# A nanobody against a bacterial response regulator receiver

The target is a bacterial response regulator receiver: MRKKEDKKRILIVDDDPAILDALRIVLEMEGYEVITLSSTDKIYKEVRSRKPSLILLDIWLPGGIDGTEVTRFIKAQEDLSHISVILISAVSNIRKMFKNSHADDFLAKPFDIDDVIEKANKYL

The starting nanobody, numbered sequentially along its chain: QVQLVESGGGLVQAGGSLRLSCAASGFTFPIIYMAWYRQAPGKEREWVAAILGRTGNTKYADSVKGRFTISRDNAKNTVYLQMNSLKPEDTAVYYCYVLSAGSYWGQGTQVTVSA

In silico complex, binder last:
Amino acid sequence: MRKKEDKKRILIVDDDPAILDALRIVLEMEGYEVITLSSTDKIYKEVRSRKPSLILLDIWLPGGIDGTEVTRFIKAQEDLSHISVILISAVSNIRKMFKNSHADDFLAKPFDIDDVIEKANKYL
Amino acid sequence: QVQLVESGGGLVQAGGSLRLSCAASGFTFPIIYMAWYRQAPGKEREWVAAILGRTGNTKYADSVKGRFTISRDNAKNTVYLQMNSLKPEDTAVYYCYVLSAGSYWGQGTQVTVSA
């Protein structure tokens, strides 16, 4: 029987708790450990304490916080810059916003579940 | 237009059963995820059970495992929640949730479990 490697950990940040539940369930079935946040006040604390390998981050966060700014901050930190960040958006110009960000990839809303799984597998 | 219609709630004695239905209509984008949530007075809405649209895989909150069963009828785009061995703490408004092109919520159906 093969010993399991340490599970890769994914942090998902979105203000819709039901979207968080759906994504968590899908990704846990793929064998990932999943942390969810519905607000922005704990993002950096959770990143430093839980040390996710991948962050799925909505561009439009509660309080008008820009997910591309959060990405830029994470990528600027020497101890966090290795973390992959995938931006999530319903915005029609997400490709242009992605090109101007430091994010590693993007996901458009509405989701294709297979695309979510493929992107998680790609970066973990 | 998108509609979610819950039914099947009511008053039941502890140990009894109820079956909730949620009929989904008007969706043009595939239904990815269907779930039941519940909200007791003065508490936050909590996730109860879910079923994935493509695979049919199910998952349950620990508080309802073994007592509740989520299922769906793909031909009718209807999801069900069979609730057995009901307890007073199951008393809540139960909401149907669908993830498709966006998030959609039903109006809720009251479930009251008397001692």

All structures and changes in binding described here are computed predictions, and none has been checked by experiment.

## CDR2 and CDR3 at the target's helices

Problem: How does the starting nanobody respond to Leu52Thr + Arg54Lys in CDR2, together with Leu99Met in CDR3?

Solution: The mutant ranks worse, so the starting design remains the current lead. Binder Leu52 rests against target Val26 and Met29, Arg54 forms a salt bridge with target Asp114, and Leu99 grazes target Ile19 and Ala22. The mutant cannot be placed reliably, and no single substitution can be blamed.

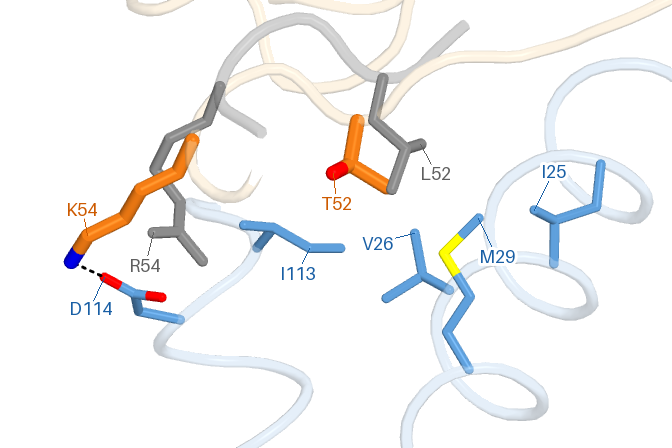
Leu52Thr + Arg54Lys near target Val26, Met29 and Asp114, with old side chains in gray, new ones in orange and target residues in blue. In every panel, a dashed line is a polar contact in that particular model; some don't hold up in repeat predictions, and the text doesn't count them.

Problem: What does Ser103Gln do on its own in CDR3?

Solution: It ranks far better and becomes the current lead. Glutamine keeps the serine's hydrogen bond to target Asp16 and also lies against target Ile19, so its extra reach probably helps. Elsewhere, binder Ile32 settles against target Asp112 and Leu99 against target Ile19, while binder Phe29 and Ala101 lose their packing with target Pro110.

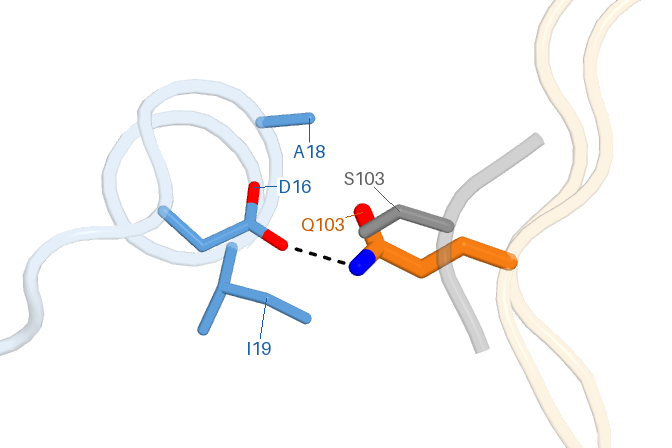
Ser103Gln beside target Asp16, Ala18 and Ile19.

Problem: What follows from Tyr33Phe + Leu52Ser + Gln103Ser, one substitution in each CDR?

Solution: The result ranks far worse and is dropped. In the current lead, Tyr33 meets target Ala22 and Ile25, Leu52 meets target Met29, and Gln103 reaches target Asp16 and Ile19. No dependable structure emerges, but undoing the previous gain at position 103 is a likely contributor.

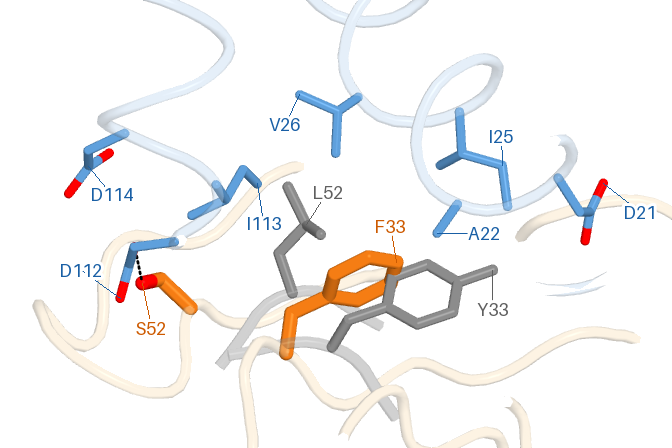
Tyr33Phe + Leu52Ser near target Ala22, Ile25, Val26 and Ile113.

Problem: How does Leu52Ala + Tyr97Pro + Ser100Gly compare with the current lead?

Solution: It ranks far worse. In a shifted pose, binder Ala52 only brushes target Met29, and Pro97 loses the tyrosine's contact with target Ala18. Gly100 gains just a faint touch on target Phe111 and Ile113. Smaller side chains probably cover this nonpolar surface less well, and proline may distort the base of CDR3.

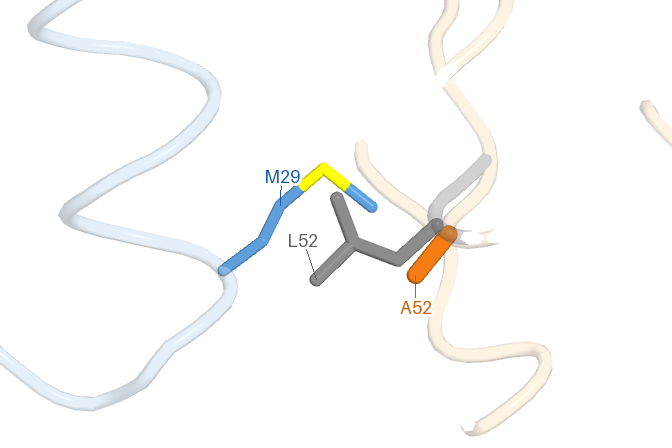
Leu52Ala beside target Met29, with the old binder laid onto the new pose.

Problem: What is the effect of Thr58Phe in CDR2 with Leu99Trp + Gly102Glu in CDR3?

Solution: The ranking is essentially unchanged, and the current lead stays. Where Leu99 leans on target Ile19, tryptophan also reaches target Ala22, Leu23, Phe111 and Ile113 and hydrogen-bonds to the Phe111 backbone. Binder Glu102 sits more firmly on target Pro110 than glycine does, while position 58 still only skims target Met29. Binder Gln103 loses its hydrogen bond to target Asp16, which may offset the added packing.

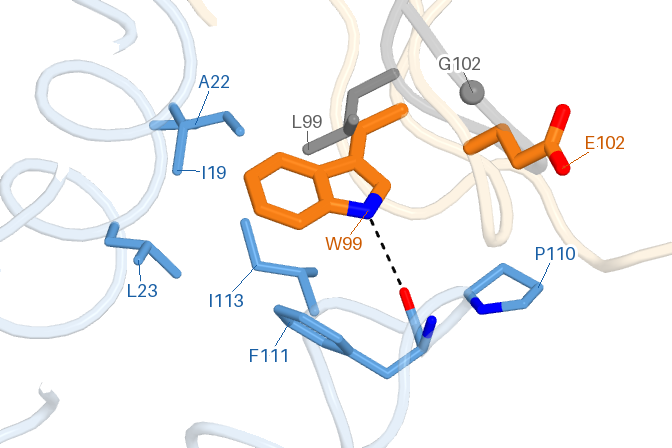
Leu99Trp + Gly102Glu among target Ile19, Ala22, Leu23, Pro110, Phe111 and Ile113.

## Charged residues around the site

Problem: What happens with Lys59Tyr + Tyr97Arg, in CDR2 and CDR3 respectively?

Solution: This pair ranks better and is carried forward. Binder Lys59 touches target Ile25 and pairs with Glu28, but sits near the like charge of target Arg24. In a shifted pose, Tyr59 lies across target Val26, Met29 and Glu30, hydrogen-bonding to the last. Binder Arg97 keeps the contact with target Ala18 and adds a salt bridge to Asp21. Both substitutions seem suited to their surroundings, but their shares of the gain cannot be separated.

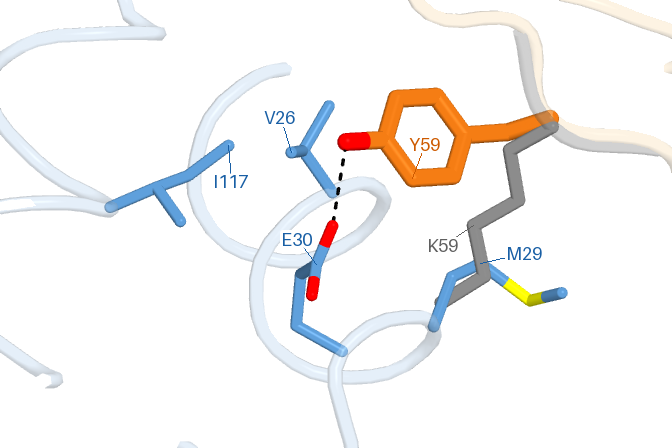
Lys59Tyr near target Val26, Met29 and Glu30, with the old binder laid onto the new pose.

Problem: Where does Asn57Lys + Arg97Tyr + Leu99Phe land?

Solution: It ranks far worse than the current lead. Binder Asn57 is only loosely in touch with target Asp114, whereas Arg97 pairs with target Asp21 and, like Leu99, rests on target Ala18. The lost salt bridge or a poor fit for Phe99 could matter, although tryptophan at 99 is tolerated in the earlier pose. Without a trustworthy model, the cause stays open.

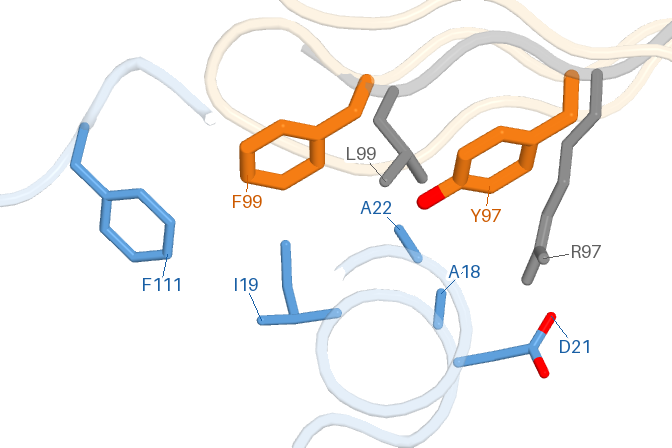
Arg97Tyr + Leu99Phe near target Ala18, Ile19, Asp21 and Phe111.

Problem: How do the neighbouring CDR2 substitutions Gly53Tyr + Arg54Ser fare?

Solution: Together they rank far worse, with no convincing placement. In the current lead, Arg54 forms salt bridges with target Asp112, Asp115 and Glu118, and its backbone hydrogen-bonds to target Asp114, which binder Gly53 lightly touches. Serine has neither the charge nor the reach for those salt bridges, and tyrosine may crowd the loop.

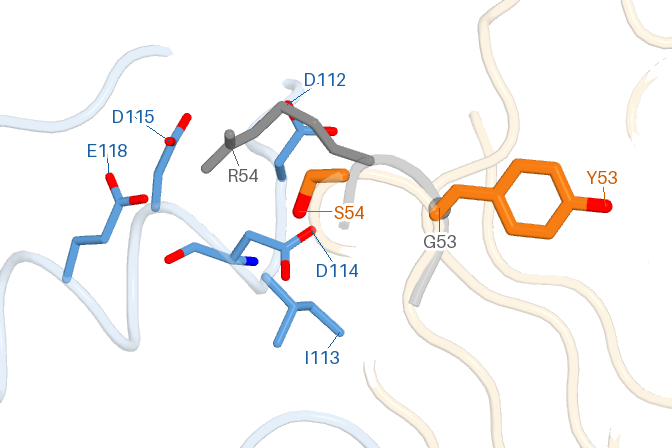
Gly53Tyr + Arg54Ser laid onto the earlier design's pose, near target Asp112, Asp114, Asp115 and Glu118.

Problem: What about Arg54Ser alone?

Solution: This mutant also ranks far worse. The nanobody adopts a different pose, in which Ser54 makes no lasting contact with the target. Replacing the arginine is enough to cause a large drop, probably because its positive charge anchors CDR2 to the acidic patch.

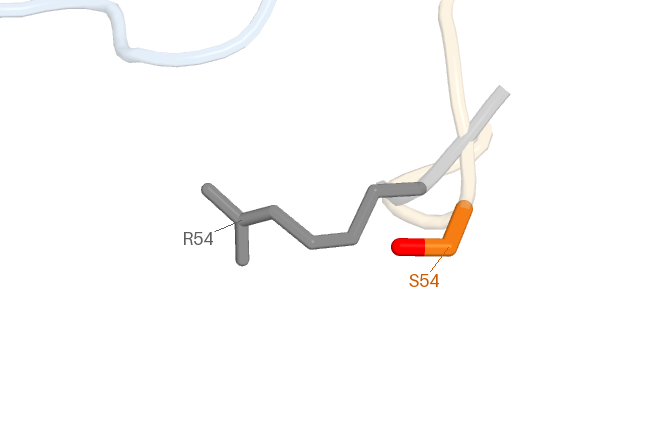
Arg54Ser with the old binder laid onto the new pose and no target residue close enough to be drawn.

## The surface around target Val26

Problem: What comes of Tyr33Ser + Leu52Ser + Tyr59Lys?

Solution: The combination ranks far worse. All three original binder residues touch target Val26. Tyr33 and Leu52 also share target Ile113, while Tyr59 extends to target Met29 and Glu30. The mutant's position is uncertain, but two small polar side chains and a charged one presumably make a poor cover for this largely hydrophobic surface.

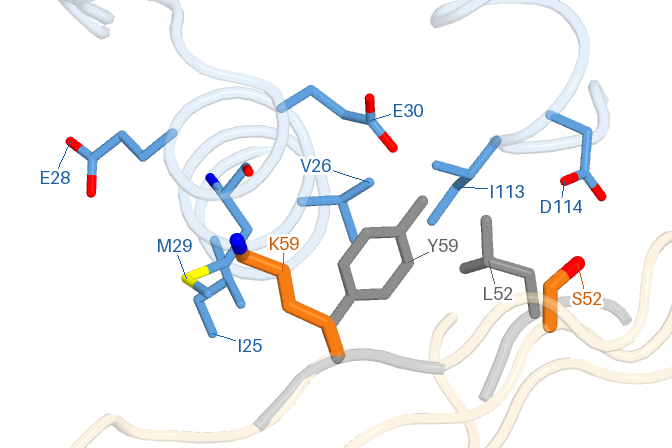
Leu52Ser + Tyr59Lys laid onto the earlier design's pose, near target Val26, Met29, Glu30 and Ile113.

Problem: How does the nanobody take Ile32Pro + Gly53Glu + Tyr59Arg?

Solution: It ranks far worse and yields no reliable complex. Binder Ile32 has only glancing contacts with target Phe111 and Asp112, though proline could reshape CDR1. Glu53 would bring a negative charge near target Asp114, and Arg59 gives up the ring that covers target Val26 and Met29. Any of these could contribute.

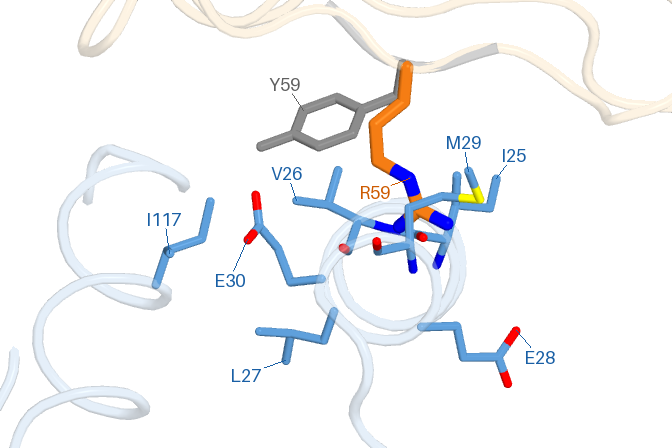
Tyr59Arg laid onto the earlier design's pose, near target Val26, Met29 and Glu30.

Problem: What is the outcome of Leu52Phe + Asn57Gly + Arg97Lys?

Solution: Against the current lead, it ranks far worse. Binder Leu52 fits against target Val26, Ile113 and Asp114, where a rigid ring may be awkward. Gly57 removes a side chain that hardly reaches target Asp114, and Lys97 keeps the charge facing target Asp21 but changes its geometry. The model is too uncertain to distinguish these effects.

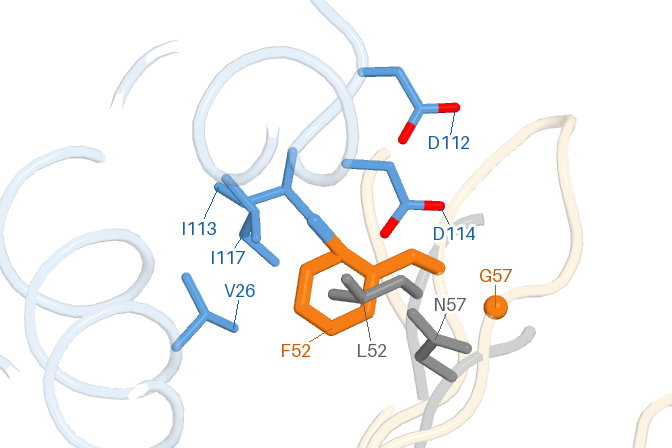
Leu52Phe + Asn57Gly near target Val26, Ile113 and Asp114.

Problem: Where does Tyr33Phe + Asn57Lys + Arg97Tyr land?

Solution: It ranks better and takes over as the current lead. Binder Phe33 keeps the tyrosine's contacts with target Ala22, Val26 and Ile113 and adds Ile25, a nonpolar setting that plausibly suits a ring without a hydroxyl. Lys57 trades a slight touch on target Asp114 for a salt bridge with target Glu30. Tyr97 merely grazes target Ala18, and target Asp21 loses both its salt bridge and its hydrogen bond from binder Tyr37.

The earlier Asn57Lys + Arg97Tyr + Leu99Phe mutant shares two of these substitutions and the same parent. The gap between them therefore comes from gaining Phe33, keeping Leu99, or both.

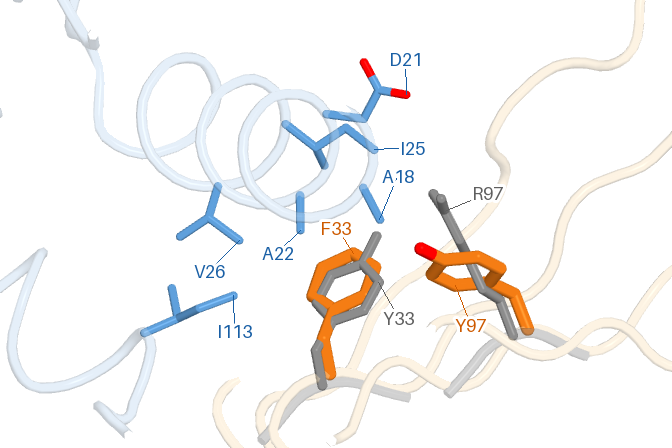
Tyr33Phe + Arg97Tyr near target Ala18, Asp21, Ala22, Ile25, Val26 and Ile113.

## Contacts near target Asp112, Glu30 and Ala18

Problem: What does Arg54Tyr + Gln103Leu do to the current lead?

Solution: The mutant ranks far worse and has no well-defined pose. Tyrosine cannot replace the salt bridges from binder Arg54 to target Asp112, Asp115 and Glu118, a likely cause given the Arg54Ser result. Binder Gln103 now rests on target Ala18, and the effect of leucine there is not isolated.

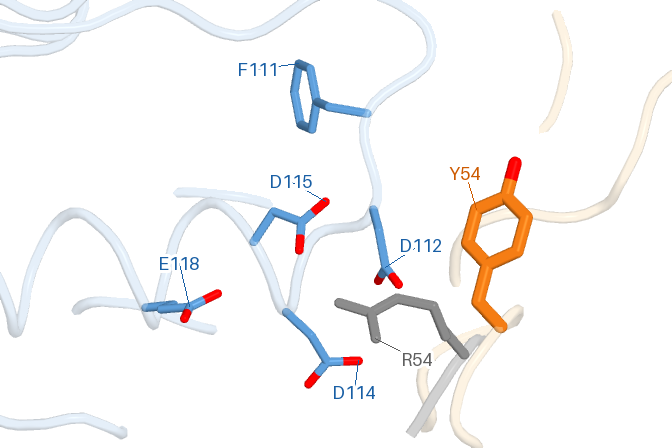
Arg54Tyr near target Asp112, Asp114, Asp115 and Glu118.

Problem: How does the single CDR2 substitution Tyr59Leu fare?

Solution: Leucine ranks far worse, and its placement is unresolved. It is hydrophobic, but lacks both the flat ring that spans target Val26, Met29 and Glu30 and a hydroxyl to bond with Glu30. Hydrophobicity alone appears insufficient here.

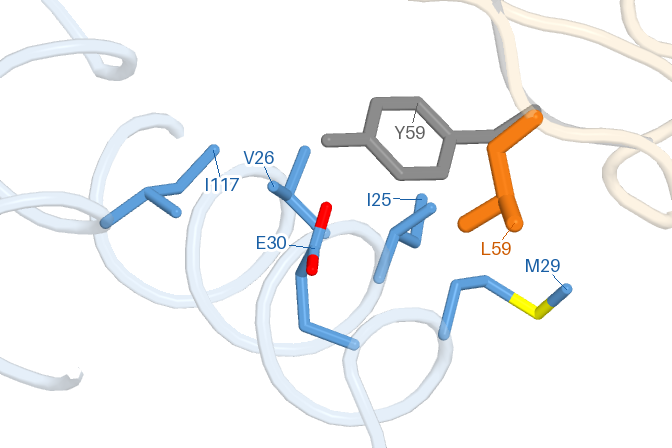
Tyr59Leu laid onto the earlier design's pose, near target Val26, Met29 and Glu30.

Problem: And Tyr59Trp?

Solution: Tryptophan likewise ranks far worse, with no credible bound structure. It is aromatic and can donate a hydrogen bond, but it is larger and its donor points differently. This suggests that the surface at target Val26, Met29 and Glu30 favors tyrosine's particular shape.

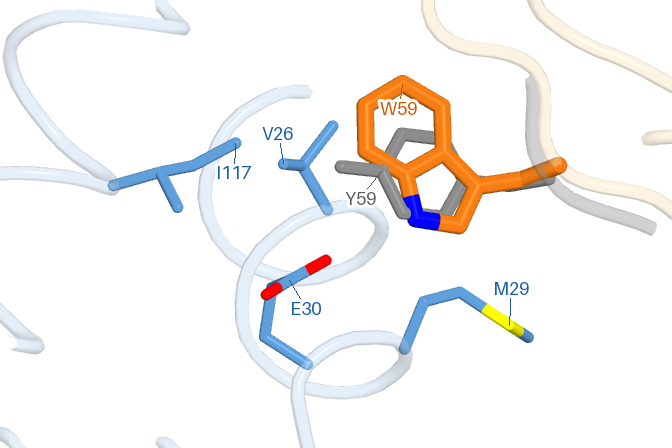
Tyr59Trp near target Val26, Met29, Glu30 and Ile117.

Problem: What results from Ile32Arg + Leu99Ala, in CDR1 and CDR3?

Solution: The pair ranks far worse and is not kept. Binder position 32 stays at the fringe of target Phe111 and Ile113, while Ala99 retains only a trace of leucine's contact with target Ala18. Binder Tyr37 regains its hydrogen bond to target Asp21. These modest changes do not readily explain so large a drop.

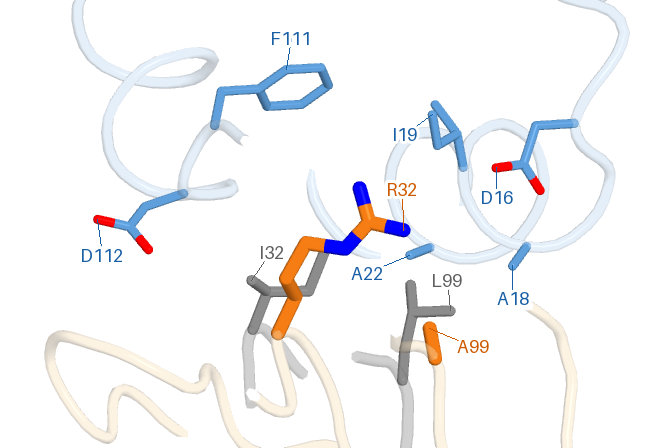
Ile32Arg + Leu99Ala near target Ala18, Ile19, Phe111 and Asp112.

## The interface as a whole

The best design overall carries Tyr33Phe + Asn57Lys + Lys59Tyr + Ser103Gln, with position 97 back at its original tyrosine. It ranks far better than the start, and its interface is predicted with moderate confidence.

Its sequence is: QVQLVESGGGLVQAGGSLRLSCAASGFTFPIIFMAWYRQAPGKEREWVAAILGRTGKTYYADSVKGRFTISRDNAKNTVYLQMNSLKPEDTAVYYCYVLSAGQYWGQGTQVTVSA

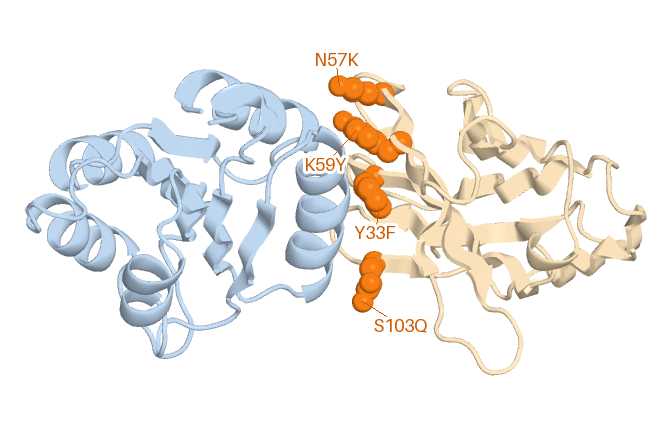
The final complex, with the target in pale blue, the binder in pale orange and side chains that differ from the start as orange spheres.

The predictions favor a binder that covers the target's hydrophobic centre at Ala22, Ile25, Val26, Met29 and Ile113. Binder Phe33, framework Trp47, Leu52 and Tyr59 supply that cover, and Tyr59 also hydrogen-bonds to target Glu30. In CDR3, Leu99 and Gln103 rest on target Ala18, and glutamine at 103 is the only gain shown by a single substitution, albeit in an earlier pose.

Around that centre, the models favor positive charges and hydrogen-bond donors facing acidic residues. Binder Arg54 pairs with target Asp112, Asp115 and Glu118, Thr55 hydrogen-bonds to target Asp114, and Lys57 pairs with target Glu30. A salt bridge to target Asp21 appears dispensable.

For predicted binding, the clearest things to avoid are losing binder Arg54 and exchanging Tyr59 for leucine or tryptophan. Replacing binder Leu52 or Gly53, shrinking position 33 or 99, and putting proline at 32 or 97 also look unfavorable, though that evidence comes only from combined substitutions.